# Changing a nanobody against a bacterial ABM domain

The target is a bacterial ABM domain-containing protein, possibly just one domain of it. The binding site is a helical surface with a neighbouring stretch of β-sheet, and the binder is a 113-residue nanobody. Nothing here has been made or tested: all structures and binding effects are computed.

Target sequence: MSKVILKGYIIASDFDLAAVKKELAIHILLTRQEEGCLVFEVSQDKKNMNRFNVYEEFTSQEAFNAHQQRLTNTEWGKISSQLKKYYKISDNN

Starting nanobody: QVQLQESGGGLVQAGGSLRLSCAASGNIDDIYVIGWYRQAPGKEREFVAAISSEGQTAYADSVKGRFTISRDNAKNTVYLQMNSLKPEDTAVYYCASFLGTYWGQGTQVTVSS

Structure prediction before any mutation:
């Protein structure tokens, strides 16, 4: 089982904050319906309102790749392409 | 601050229907997704359904086809229409927002056989 784990955070400027809050909430709802999504947790940081902490688990690299491809056609995909993201991706072969 | 208030719970016979309401108040401009969760005694809280400000929905497999989530933006209220209720639907139902995680106090739904 090659589970894929993504952990990290996203930084949104004050200018982007409202759009990020909206589109990220919708993105969570849609991602949790994806086949192969085991965990999809995102929270706004309590001490830094511009930081969003992310933890994701997918059943396989294939599932993770499909998730990434879906993003290219979403409003979240458009907005997030310009955001600073600090992710660590690992898998358990 | 945001406050979420559930209502509409109660006792119903199997096969019956209930409609739950979740009224949102306060600074709700940042609330884009509201969901329903439920927790039966001795079990973990589980996702039931959620709806976005744009009308997109998601449902747990166990309720698909029986439950319908909707929202009335003029009243800032989200509804959960629960049809064909089963005893295993018995739980405290909570509404909650995504991200800025605000929770209601819960409303009891009891389905008798």
């Amino acid at each position: 089982m090659s589970k894929v784990i993504l952990k990290g955070y996203i930084i949104a400027s004050d200018f982007d904050l409202a759009a990020v809050k909206k589109e990220l909430a919708i993105h969570i709802l849609l991602t949790r319906q994806e086949e192969g999504c085991l965990v999809f947790e995102v929270s706004q940081d309590k001490k830094n309102m511009n930081r969003f902490n992310v933890y994701e688990e997918f059943t396989s690299q294939e599932a993770f790749n499909a998730h990434q491809q879906r993003l290219t056609n979403t409003e979240w995909g458009k907005i997030s392409s310009q955001l600073k993201k600090y992710y660590k991706i690992s898998d358990n072969n | 601050q945001v406050q979420l208030q559930e209502s509409g719970g109660g006792l119903v016979q199997a096969g019956g229907s209930l409609r739950l309401s979740c009224a949102a108040s306060g600074n709700i401009d940042d609330i884009y997704v509201i969901g329903w969760y439920r927790q039966a005694p001795g079990k973990e809280r589980e996702f039931v359904a959620a709806i976005s400000s744009e009308g997109q929905t998601a449902y747990a497999d166990s309720v698909k086809g029986r439950f319908t989530i909707s929202r009335d933006n003029a009243k800032n209220t989200v509804y959960l229409q629960m049809n064909s209720l089963k005893p295993e639907d018995t739980a405290v139902y909570y509404c909650a927002s995504f991200l800025g995680t605000y929770w209601g106090q819960g409303t009891q739904v009891t389905v008798s056989s």

Numbering is sequential along each chain, not an antibody scheme. On the target, the helical part of the site lies between Lys21 and Gln33, while the strands supply Val42, Ser43, Gln44 and Phe52. Each variant is built on the best design so far and compared with it.

## 1. What do E54D and F98M do?

Prediction: Affinity is about the same, so the starting design stays. In CDR2, the shorter Asp54 loses Glu54's salt bridge to target Lys22, but also its unfavorable closeness to Glu23. In CDR3, Met98 keeps Phe98's packing on target Ile28 and Leu29 and adds Ala25. Hydrogen bonds to target Gln44 also appear, so gains and losses may cancel.

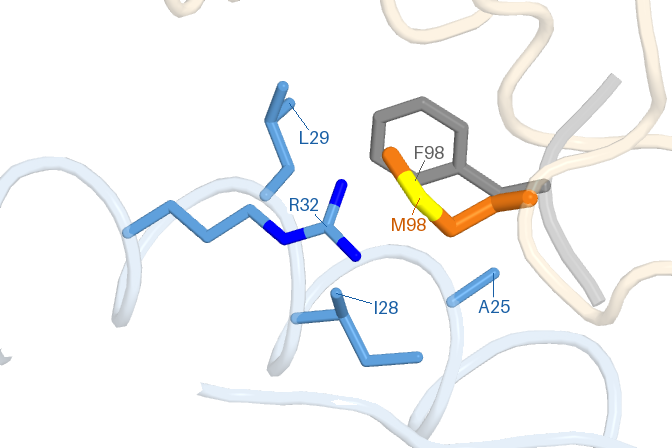
F98M near target Ala25, Ile28, Leu29 and Arg32, with the old side chain gray, the new one orange and target residues blue. Only one of the repeated predictions is pictured each time, with dashes for its possible hydrogen bonds; the text counts only contacts that most of the models share.

## 2. How about Y32N with S53G?

Prediction: Affinity decreases sharply, and no reliable binding pose emerges. Tyr32 in CDR1 lies against target Lys21 and Lys22, while Ser53 in CDR2 has no steady contact. Losing the ring is the likelier cause, though glycine could also loosen its loop.

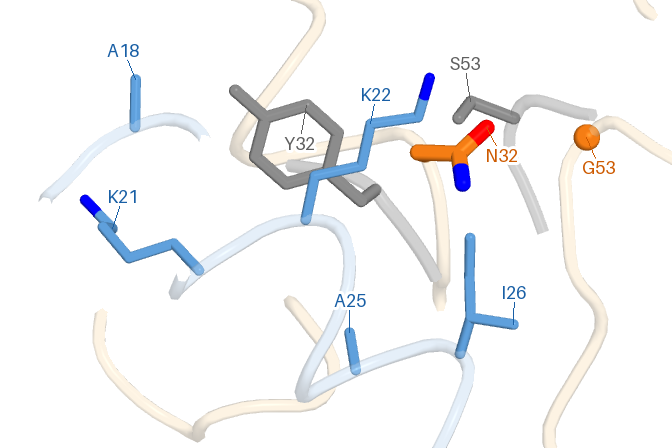
Y32N and S53G near target Lys21, Lys22, Ala25 and Ile26.

## 3. What happens with Y32L alone?

Prediction: Affinity falls steeply, with no dependable placement of the nanobody. Hydrophobicity alone seems insufficient here: a flat aromatic ring may cover the target lysines' long carbon chains better than branched leucine does.

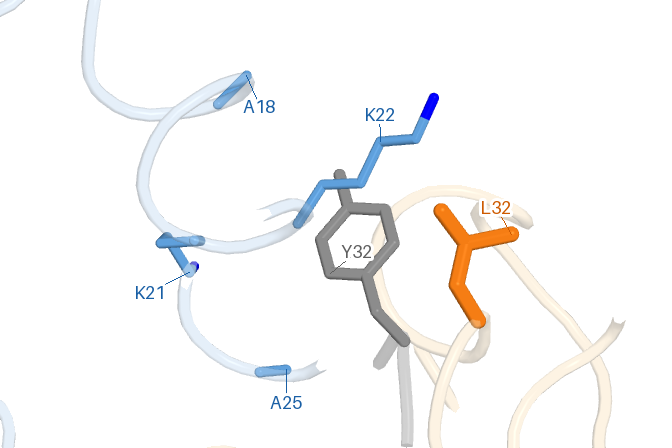
Y32L near target Ala18, Lys21, Lys22 and Ala25.

## 4. How do Q56F and L99N fare?

Prediction: There is a large decrease in affinity, and the pose becomes uncertain. Gln56 in CDR2 only grazes the helix, but Leu99 in CDR3 nestles among target Lys21, Leu24, Ala25, Ile28 and Val42. Polar asparagine probably suits that greasy pocket poorly, although Phe56 may contribute.

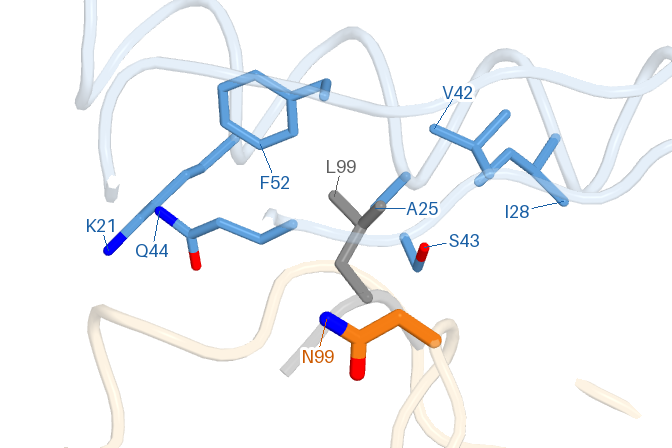
L99N overlaid on the earlier pose, near target Lys21, Ile28, Val42 and Phe52.

## 5. What comes of A50G and S52N?

Prediction: Affinity drops heavily, leaving no convincing complex. These CDR2 residues start with only light contacts, Ala50 with target Leu29 and Ser52 with Ile26 and Leu29. Such slight contacts do not explain the loss.

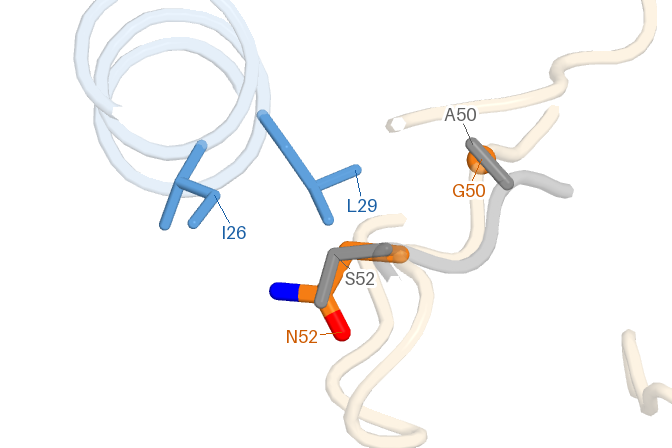
A50G and S52N near target Ile26 and Leu29.

## 6. And S52V by itself?

Prediction: Affinity decreases greatly, and the binding mode is unresolved. Valine might seem a match for target Ile26 and Leu29, but the position may have little room, or the loop may need serine's hydroxyl.

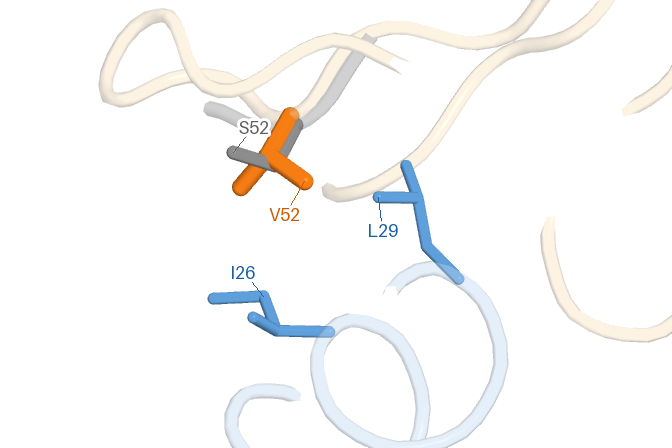
S52V overlaid on the earlier pose, near target Ile26 and Leu29.

## 7. What does A58G do?

Prediction: Affinity increases, making this the best design so far. Ala58 in CDR2 presses on target Leu29 and Gln33, which glycine only brushes, and the binder's Gln56 now packs against target Leu30. Removing the methyl group may let the loop settle more comfortably on the helix.

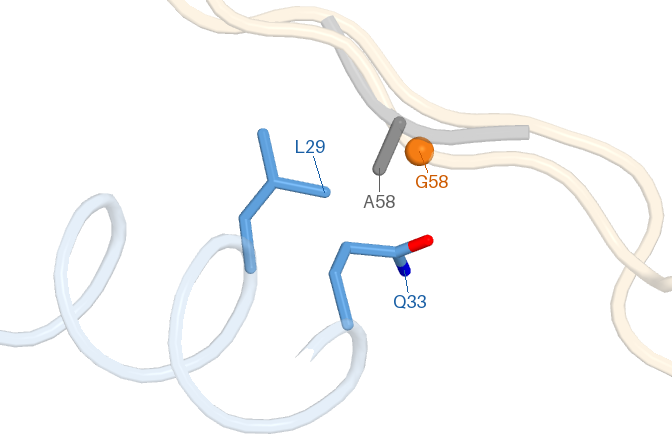
A58G beside target Leu29 and Gln33.

## 8. What follows from V33F and A50Y?

Prediction: A steep decrease in affinity follows, without a trustworthy pose. Val33 in CDR1 already fits against target Ala25, Ile26 and Leu29, and Ala50 lies near that same leucine. Two large rings could overcrowd this spot, though their effects cannot be separated.

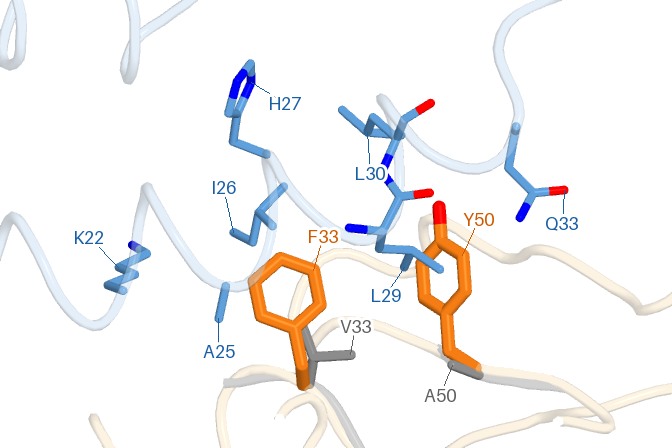
V33F and A50Y overlaid on the earlier pose, near target Ala25, Ile26 and Leu29.

## 9. How does D29A with Q56L compare?

Prediction: Affinity increases, and both changes carry forward. In CDR1, Asp29 has no steady partner, whereas Ala29 rests on target Ala18 and Lys21. Leu56 covers target Leu29 as well as Leu30, a natural hydrophobic pairing. The binder's Leu99 also gains a backbone hydrogen bond to target Gln44, though some packing on Ile26 is lost. Either change, or both, could account for the gain.

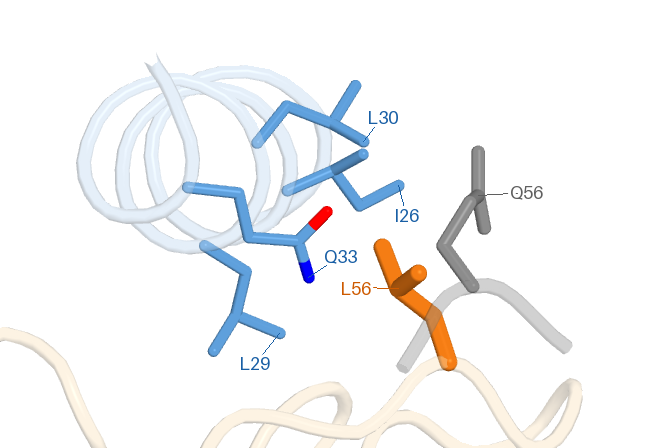
Q56L near target Ile26, Leu29, Leu30 and Gln33.

## 10. What about T57S with L99N?

Prediction: Affinity decreases markedly, and the nanobody has no settled position. Thr57 in CDR2 bonds to target Gln33 through its backbone, which serine could also do. Suspicion therefore falls on replacing Leu99, which packs against target Lys21, Leu24, Val42 and Phe52.

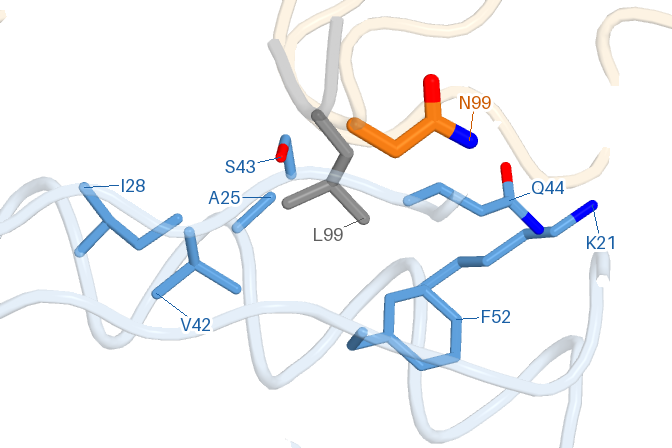
L99N overlaid on the earlier pose, near target Lys21, Val42, Gln44 and Phe52.

## 11. What do D30L and T57N bring?

Prediction: They bring a large decrease in affinity. Asp30 in CDR1 forms a salt bridge with target Lys21, whereas uncharged Leu30 finds no lasting contact. Asn57 loses Thr57's backbone hydrogen bond to target Gln33, and Leu99's bond to Gln44 goes too. These polar links probably help hold the nanobody in place.

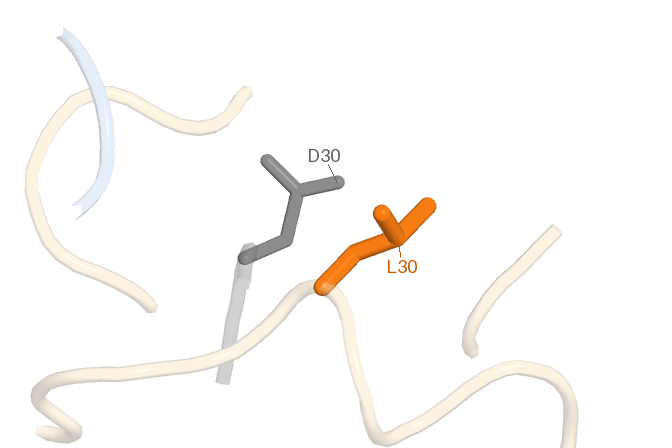
D30L with the old binder overlaid on the new pose, and no target residue close enough to draw.

## 12. How does G58Y fare?

Prediction: Affinity decreases substantially. Tyr58 packs on target Leu29 and Leu30, which glycine does not, but the binder's Leu56 loses both of those partners and Leu99 loses its bond to target Gln44. The ring appears to displace better contacts, consistent with glycine outperforming alanine here.

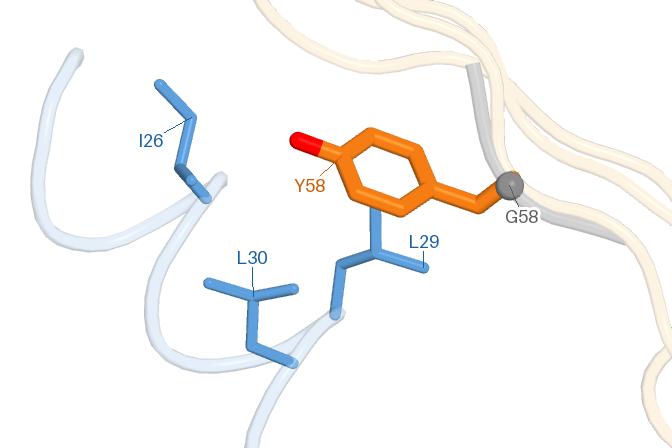
G58Y near target Ile26, Leu29 and Leu30, with the old binder overlaid on the new pose.

## 13. What happens with Y32W and F98I?

Prediction: Affinity increases, and this variant becomes the best design so far. Trp32 keeps an aromatic face on target Lys22 but gives up Tyr32's contact with Ile26, which the binder's Val33 picks up. Ile98 meets the same target residues as Phe98: Ala25, Ile28 and Leu29. The fit may be snugger, but neither change can be credited alone.

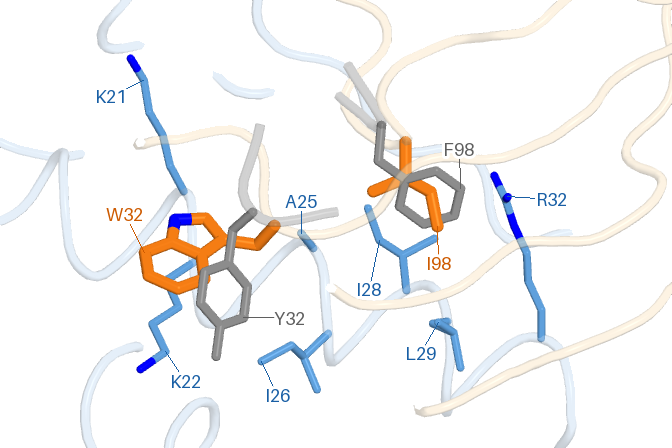
Y32W and F98I near target Lys22, Ala25, Ile26, Ile28 and Leu29.

## 14. What is the effect of T57A and L99A?

Prediction: Affinity falls sharply, and no credible pose is found. Thr57 now only skims target Leu29, while Leu99 sits against Lys21, Leu24 and Phe52. Alanine is nonpolar but probably too small to fill that pocket.

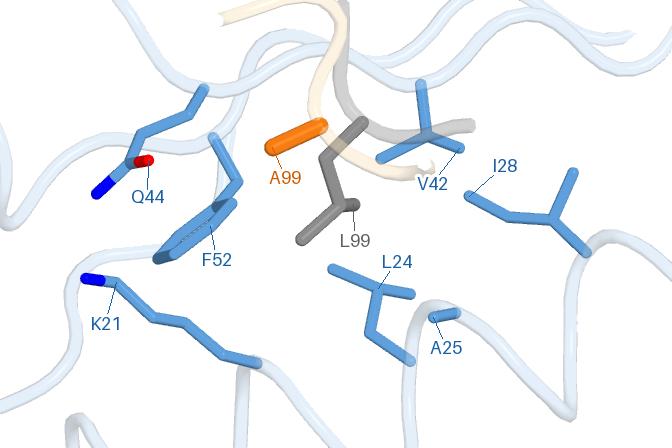
L99A overlaid on the earlier pose, near target Lys21, Leu24, Gln44 and Phe52.

## 15. How about D30F and V33K?

Prediction: The decrease in affinity is large, and the complex is poorly defined. Phe30 cannot replace Asp30's salt bridge to target Lys21, and Lys33 brings a charge to where Val33 meets hydrophobic Ala25, Ile26 and Leu29. Either could be costly.

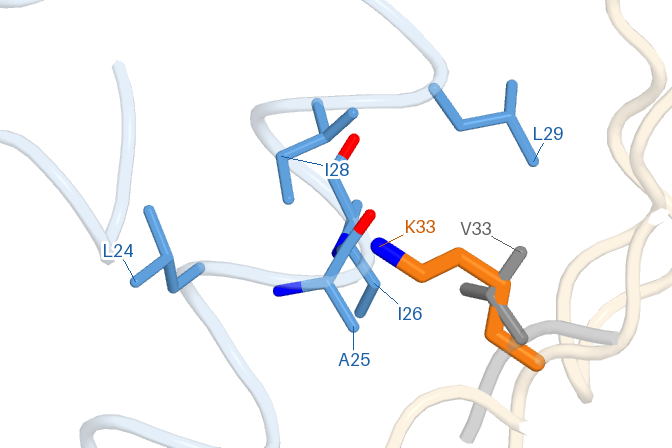
V33K overlaid on the earlier pose, near target Ala25, Ile26 and Leu29.

## 16. What do W32V and L56Y do?

Prediction: Affinity decreases strongly. Val32 still touches target Lys22 and adds Ile26, but the binder's Asp30 loses its salt bridge. Tyr56 merely grazes target Leu29, where Leu56 packs on both Leu29 and Leu30. The result fits an aromatic preference at position 32, though weaker packing at 56 may matter too.

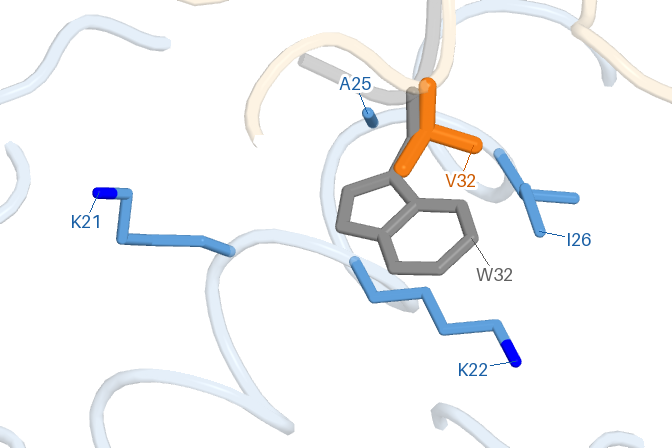
W32V near target Lys21, Lys22, Ala25 and Ile26.

## 17. What comes of Y59D with T101I?

Prediction: Affinity is essentially unchanged, so neither change is kept. In CDR2, Asp59 preserves Tyr59's hydrogen bond to target Gln33, which uses the backbone. In CDR3, Ile101 trades Thr101's hydrogen bond to target Gln44 for packing on Gln44 and Lys46, apparently an even exchange.

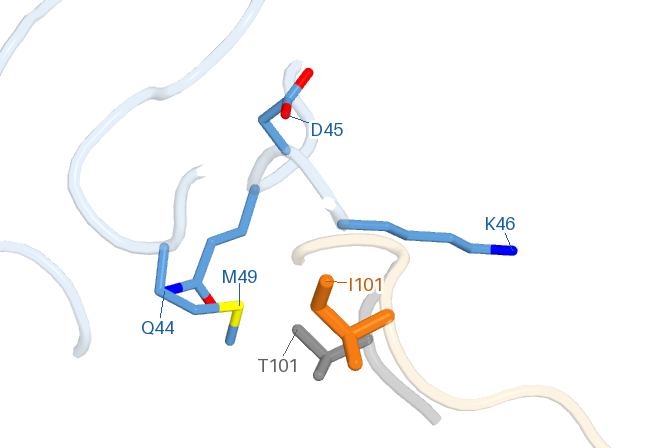
T101I near target Gln44, Asp45, Lys46 and Met49.

## What this target wants

The best design overall is variant 13, carrying D29A, Y32W, Q56L, A58G and F98I. Its predicted affinity is far higher than the starting nanobody's, and its interface is modelled with confidence.

Final nanobody: QVQLQESGGGLVQAGGSLRLSCAASGNIADIWVIGWYRQAPGKEREFVAAISSEGLTGYADSVKGRFTISRDNAKNTVYLQMNSLKPEDTAVYYCASILGTYWGQGTQVTVSS

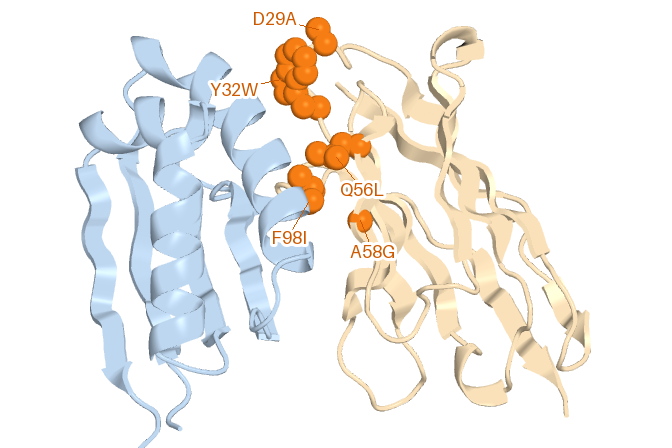
The final complex, with the target pale blue, the binder pale orange and changed side chains as orange spheres.

The predictions favor moderately sized hydrophobic side chains along the helix. The binder's Val33, Leu56 and Ile98 surround target Leu29, while Leu99 occupies the pocket by target Leu24 and Phe52. At the target's lysines, they favor an acidic residue at binder position 30 for Lys21 and an aromatic one at 32 for Lys22.

Hydrogen bonds complete the modelled interface. The binder's Leu99 backbone and Thr101 engage target Gln44, and its Tyr59 backbone engages Gln33. Framework Tyr37 bonds to target Arg32, which Phe47 also packs against. Positions 59 and 101 appear tolerant.

The clearest things to avoid, each predicted from a single change, are leucine at binder position 32, valine at 52 and tyrosine at 58, where glycine does best. Paired changes also argue against a small or polar residue at 99, bulk or charge at 33, and removing the acid at 30.